The target is single-stranded DNA-binding protein, which coats and protects exposed DNA strands. The site is a stretch of beta strands rich in basic and aromatic side chains, together with nearby loops and part of the acidic tail.

Target sequence: MNGTTNKVLLIGNLGDDVKLHHFDEQNCIGRFPIATTESYISRTGERITETEWHNIVTRNKLAELCDRYLKKGDKVFVEGRIKTRKWDDNGQTRYTTEIVANSIEFLTPKIDNEQRQAMQNDQNKVQQSQQNTTVVEPPFIDEGEDDLPF

Starting binder: GLFAAIPNMTDLELKKLLYRSYRTYRDYMSMSNEELMRVNEALGRDSTEDGAMRARWYITFLLDVLEDEAEARGIDAEVYGNLTEEEAAELMAQ

Structure prediction before any mutation:
């Protein structure tokens, strides 16, 4: 153990379909938002419902599985870690926070998934076919600026 | 390609790649889409808005892979995202 722990456990519903992108034959990224909702009773007796959105990042085989089997609205259990990176925006420090998934369990019932996937796969095949014809390319290289590591 | 080479890099090569990748990440995230599209055009890449998005996704994914490799080696990757100019010059001169 390195003396610290970075672990996130989330159960939530997809806010959109998985977006999958291949960088080469073996390396891809899948991204989708999930919503988690909490409710509580305020001091004045009102029910307050708060929704948090989480950016889920998946890689390689996990990304392909998520793209194949998950659709908007599906419920998942995500185990992963928080990644927060900073960058400068005209002198202001800004942060981007993502949940990098280590594992995902699909909580929407399998029979419903098969039915929905069959119908959505027909539409996704058309959309993915159009997207995939433009995706396979070498890694981006910025040779004149910042000397990309290639 | 590059991703396949990462496990076989020396520690020094990995540290240099981490430094350059963090710089590129910060540059690409701080640029507007139009600025990054112009960078892509100058480099002969896809200069559309999709091209800018893919450039940002690529550098983010590369950093994830490099950070995982660094962790496996016991290297603190964040050090290489926070080097002073002097420290960076010393690293890159090796």
């Amino acid at each position: 153990m390195n003396g610290t722990t970075n672990k996130v456990l989330l159960i939530g519903n997809l806010g959109d379909d998985v977006k999958l992108h291949h960088f080469d034959e073996q390396n891809c990224i899948g991204r989708f938002p999930i919503a988690t909702t909490e409710s509580y009773i305020s001091r004045t007796g009102e029910r307050i419902t708060e929704t948090e959105w989480h950016n889920i990042v998946t890689r390689n085989k996990l990304a392909e599985l998520c793209d194949r089997y998950l659709k908007k609205g599906d419920k998942v259990f995500v185990e992963g870690r928080i990644k927060t990176r900073k960058w400068d925006d005209n002198g202001q420090t800004r942060y981007t926070t993502e949940i990098v998934a280590n594992s995902i369990e699909f909580l929407t019932p399998k029979i419903d998934n098969e039915q929905r996937q069959a119908m959505q796969n027909d539409q996704n095949k058309v959309q993915q076919s159009q997207q995939n014809t433009t995706v396979v390319e070498p890694p981006f290289i910025d040779e004149g600026e910042d000397d990309l590591p290639f | 390609g590059l991703f396949a080479a990462i496990p076989n890099m020396t520690d020094l090569e990995l540290k240099k790649l981490l430094y350059r990748s963090y710089r590129t990440y910060r540059d690409y995230m701080s640029m507007s889409n139009e600025e990054l599209m112009r960078v892509n055009e100058a480099l002969g890449r896809d200069s559309t808005e999709d091209g800018a998005m893919r450039a940002r996704w690529y550098i983010t994914f590369l950093l994830d892979v490099l950070e995982d490799e660094a962790e496996a080696r016991g290297i603190d990757a964040e050090v290489y995202g926070n080097l002073t100019e002097e420290e960076a010059a010393e690293l890159m001169a090796q």

The binder is a helical protein of 94 residues that meets the target mainly through its second and fourth helices. All structures here are computed, and every change in binding is a prediction model's assessment of the interface, not a measurement. Each variant is built on the best design so far and compared with it, and substitutions always refer to the binder.

The first variant combines S30H, R45F and D68H, and its predicted affinity is far lower. In the starting binder, loop residue R45 lies against the target's F140 and D142, D68 forms salt bridges with target R59 and R81, and S30 only grazes the surface. Losing either charge could matter, but the model cannot place this variant reliably.

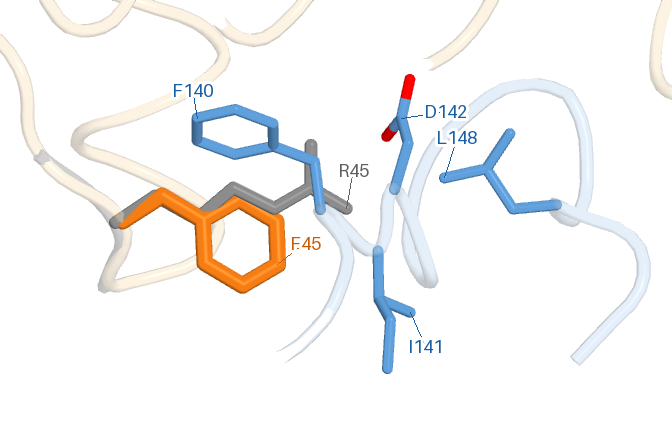
R45F overlaid on the earlier pose, with the old side chain gray, the new one orange, and target residues F140, I141, D142 and L148 blue. The close-ups each come from a single predicted structure, whose polar contacts are dashed; the discussion ignores those that don't recur across predictions.

Pairing A55F with D68E also brings a large predicted loss, with no dependable pose. On the fourth helix, glutamate keeps the charge facing target R59 and R81 but extends its reach, while phenylalanine adds bulk where alanine just brushes target F140. Either might spoil the fit.

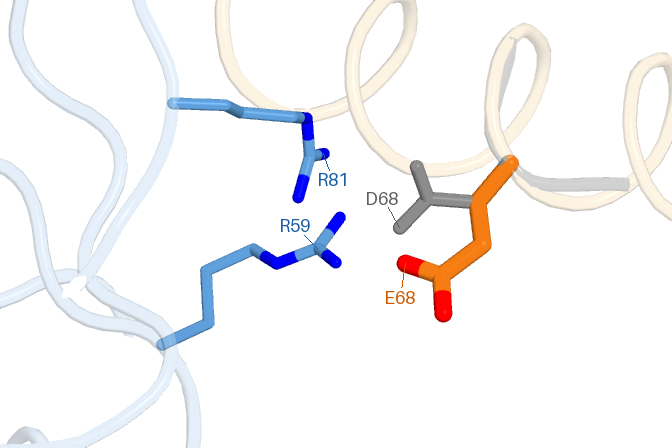
D68E overlaid on the earlier pose, beside target R59 and R81.

With Y58I and L63Q, the binder is much less likely to bind, by the model. Its Y58 originally nestles against target F23, F140 and F150, and its L63 rests on target R85. The new arrangement is uncertain, but removing a ring and making a leucine polar plausibly weakens this packing.

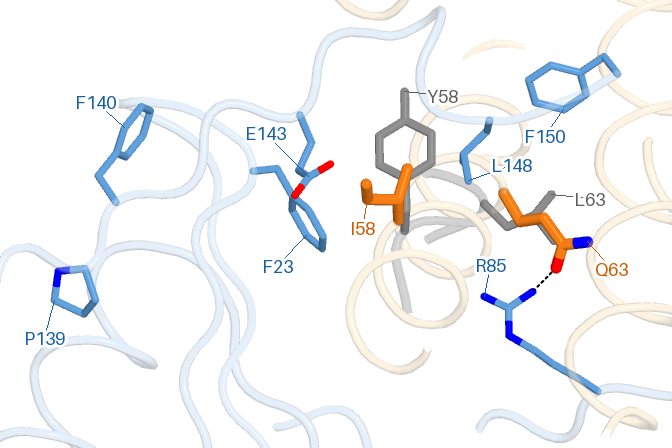
Y58I and L63Q, with target residues including F23, R85, F140 and F150.

R20L with E67Q is predicted to destabilize the complex severely. R20, on the second helix, hydrogen bonds to the backbone of target D147, while E67, on the fourth, forms salt bridges with target K83 and R85. Both replacements remove a charge, and no convincing pose remains to show which matters.

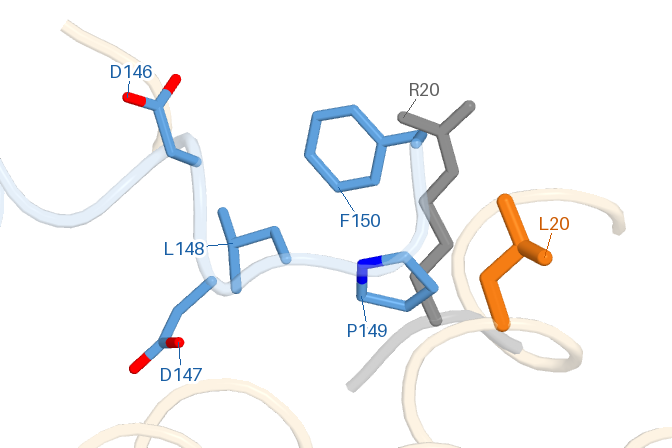
R20L beside the target's tail, D146 through F150.

E67Q alone gives a large predicted loss too, again without a reliable pose. Glutamine is about the size of glutamate but neutral, which suggests that the target's K83 and R85 need a negative partner here.

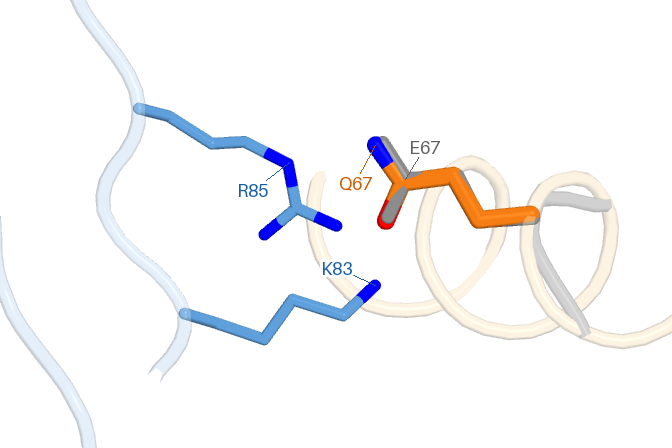
E67Q overlaid on the earlier pose, facing target K83 and R85.

Next come W57D and F61Y, both on the fourth helix, and predicted affinity is far higher. The tryptophan spreads across target K19, H21, F23, I29 and R31, whereas the small aspartate hydrogen bonds to H21 and forms a salt bridge with R31, a sensible match for a basic patch. Tyrosine keeps the phenylalanine's contacts with target F23, N27 and R59 and adds hydrogen bonds to N27 and N60.

The binder also shifts: its D50 and R54 gain hydrogen bonds to target H21 and the H22 backbone, respectively, while the links to target D147 and E137 made by its R20 hydrogen bond and R54 salt bridge disappear. Neither substitution can be credited alone, and both carry forward.

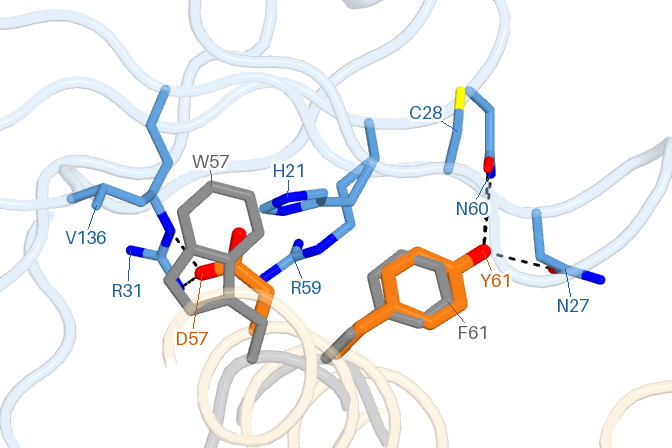
W57D and F61Y among target residues including H21, N27, R31, R59 and N60.

Combining D50Y, T60K and E67Y lowers predicted affinity sharply. In a shifted pose, Y50 still hydrogen bonds to target H21, but Y67 loses hold of target K83 and R85. The binder's K60 gains a salt bridge with target E98 at the price of sitting near the positive R31. Given E67Q, the missing glutamate is a likely contributor.

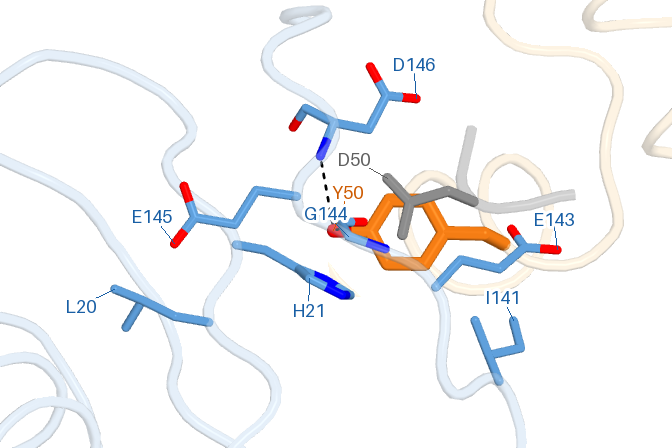
D50Y near target L20, H21 and tail residues including E143 and E145.

D57V by itself is a large predicted loss, and the model no longer settles on a pose. Valine is close to aspartate in size but cannot supply its hydrogen bond to target H21 or its salt bridge with R31. Polar chemistry, more than smallness, seems to be what this position needs.

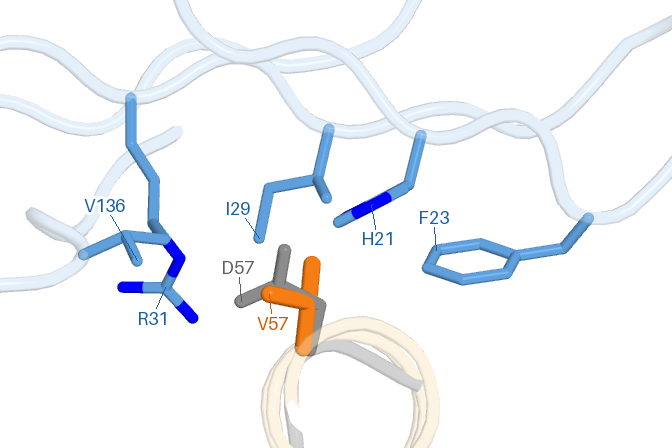
D57V overlaid on the earlier pose, near target H21, F23, I29 and R31.

Y25F, R54Y and D64N together leave predicted affinity about the same. Although the binder shifts, F25 keeps the contacts with target R85 and W87, and Y54 keeps those with target H21, H22 and F23 while adding V136. N64 trades salt bridges with target R59, K83 and R85 for a hydrogen bond to R85. That charge may be dispensable, or gains and losses may cancel. None of these is kept.

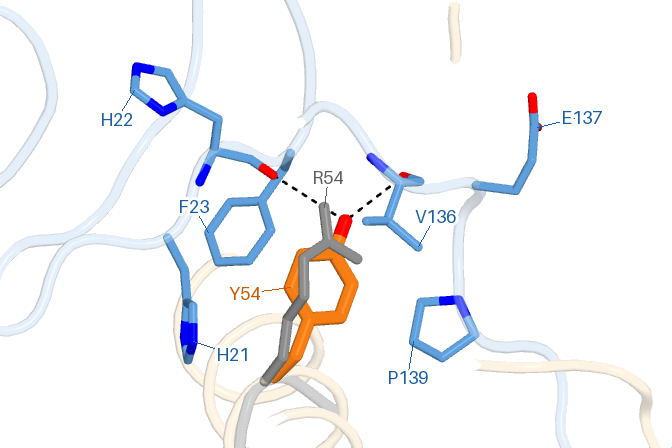
R54Y near target H21, H22, F23 and V136, with the old binder overlaid on the new pose.

The model rates L63F with D68N as much less likely to bind. In the best design so far, L63 touches target R85 and D68 only skims target R81. Neither replacement holds a steady contact, and as the binder moves, its Y25 and R26 come away from target W87. The bulkier ring may be hard to accommodate.

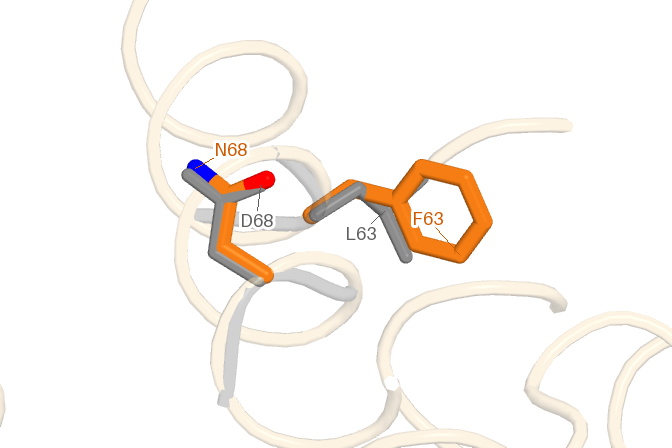
L63F and D68N, with the old binder overlaid on the new pose and no target residue close enough to draw.

A variant carrying Y22F, R26K and D50F has far lower predicted affinity. Binder position 22 has no steady contact either way. K26 stays against target W87 but loses a hydrogen bond to the K86 backbone, and F50 stays against target H21 but cannot hydrogen bond to it. These losses, along with a shift in pose, may explain the drop.

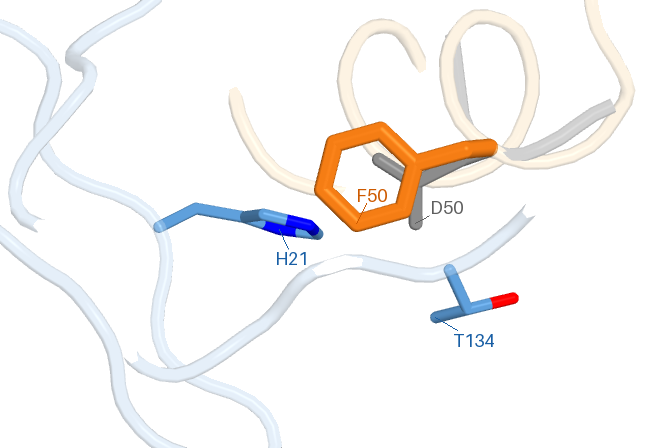
D50F near target H21 and T134, with the old binder overlaid on the new pose.

D57E plus E67R is predicted to destabilize the complex greatly, leaving no trustworthy pose. Arginine puts a positive charge where the binder faces target K83 and R85, so repulsion is a reasonable guess. That leaves open whether the longer acid at position 57 could still serve target H21 and R31.

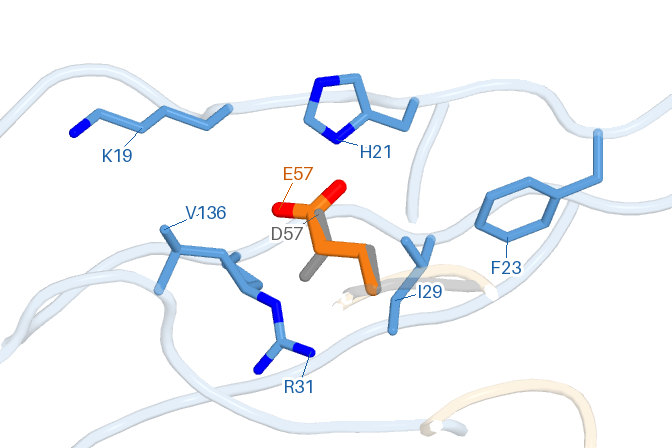
D57E overlaid on the earlier pose, near target K19, H21, I29 and R31.

Y25R, Y58A and L63R produce another large predicted loss. The binder's Y25 and L63 both lie against target R85, so arginines would bring like charges together, while alanine removes the ring that meets target F23. These remain inferences, since the variant's placement is uncertain.

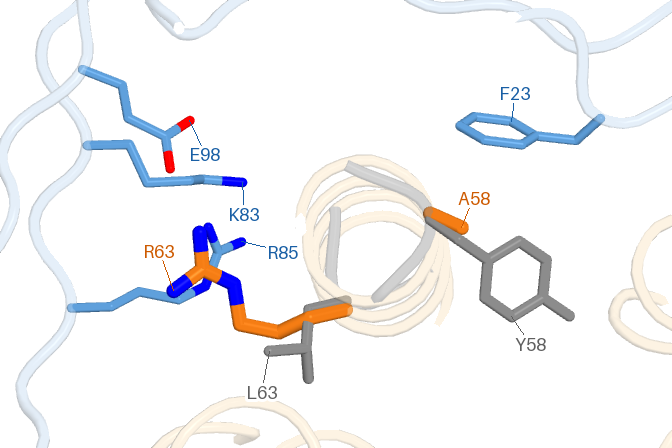
Y58A and L63R overlaid on the earlier pose, with target F23, K83, R85 and E98.

E67Q returns, now alongside the binder's D57 and Y61, and predicted affinity is lower. This time the modelled complex holds together: salt bridges with target K83 and R85 give way to a hydrogen bond to K83. The penalty is milder than before, but again points to the value of the charge.

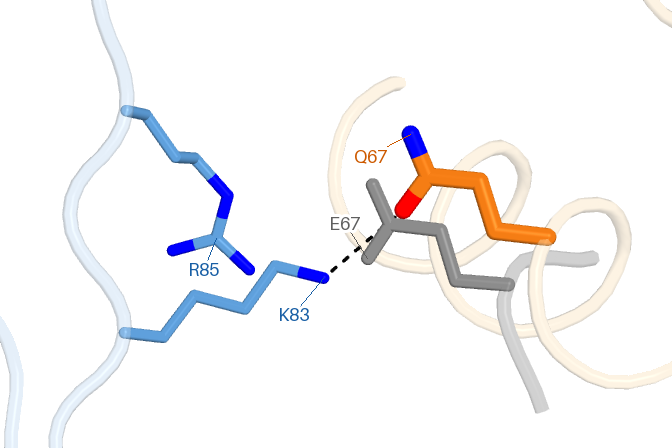
E67Q beside target K83 and R85.

With L63P and D64E, predicted affinity falls steeply and no clear pose emerges. The original leucine contacts target R85, and the aspartate pairs with target R59, K83 and R85. Proline tends to break helices, making it the natural suspect, though the longer acid is not tested separately.

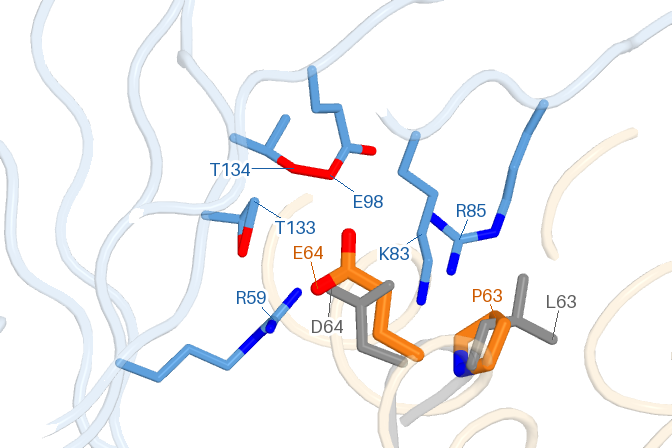
L63P and D64E overlaid on the earlier pose, near target R59, K83, R85 and E98.

R26S, L43K and Y58F together are predicted to stabilize the complex. At binder position 26, a hydrogen bond to the target's backbone moves from K86 to D88. On the third helix, K43 forms a salt bridge with target D147 where leucine had no lasting contact. F58 still meets target F23, suggesting that the tyrosine hydroxyl is unnecessary. The source of the gain is not isolated, and all three carry forward.

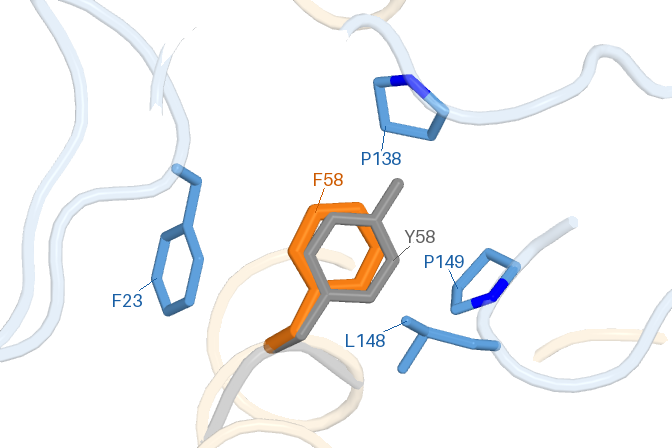
Y58F near target F23, P138, L148 and P149, with the old binder overlaid on the new pose.

D64L on its own yields a predicted gain and is kept. Leucine gives up salt bridges with target R59 and R85 but stays against R59, perhaps suiting the hydrocarbon part of that arginine. Elsewhere, the binder's T60 gains a hydrogen bond to target R31, and its S26 and R54 reach target W87 and F140, respectively. The result fits the earlier hint from D64N that this charge is dispensable.

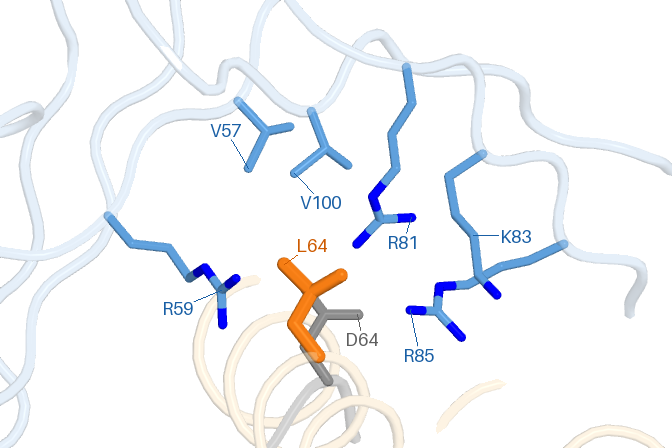
D64L among target V57, R59, R81, K83, R85 and V100.

The best design overall carries R26S, L43K, W57D, Y58F, F61Y and D64L, and its predicted affinity is far higher than that of the starting binder.

Final binder: GLFAAIPNMTDLELKKLLYRSYRTYSDYMSMSNEELMRVNEAKGRDSTEDGAMRARDFITYLLLVLEDEAEARGIDAEVYGNLTEEEAAELMAQ

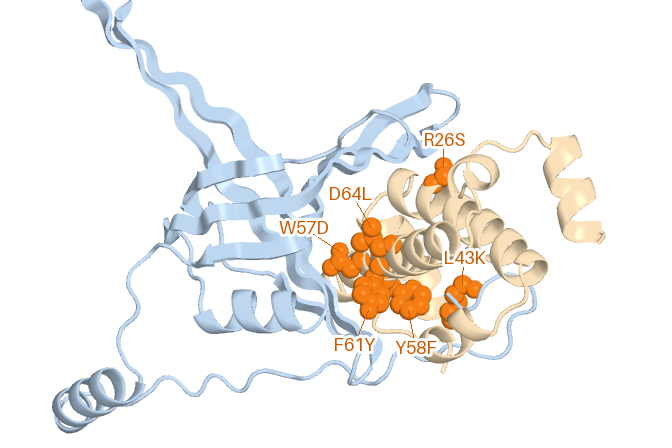
The final complex, with the target pale blue, the binder pale orange and the substituted side chains as orange spheres.

Against this target, the predictions favor a helix laid along the strands with acids at particular places. The best supported are aspartate at binder position 57, facing target H21 and R31, and glutamate at 67, facing target K83 and R85. A basic neighborhood does not always call for an acid, however: at binder position 64, against target R59, leucine is preferred to aspartate.

The favored design also has rings at 58 and 61 against target F23, with tyrosine at 61 hydrogen bonding to target N27 and N60. Around that core, binder D50 hydrogen bonds to target H21, binder L63 rests on target R85, and binder Y25 and S26 meet target W87. The binder's K43 reaches the tail, though its partner there changes to F150 in the final model. These preferences come from combined substitutions and are less certain.

The predictions argue most directly against neutralizing position 67 or making 57 hydrophobic. More tentatively, they discourage removing the ring at 58, putting proline in the fourth helix, and pointing positive charges at the target's K83 and R85.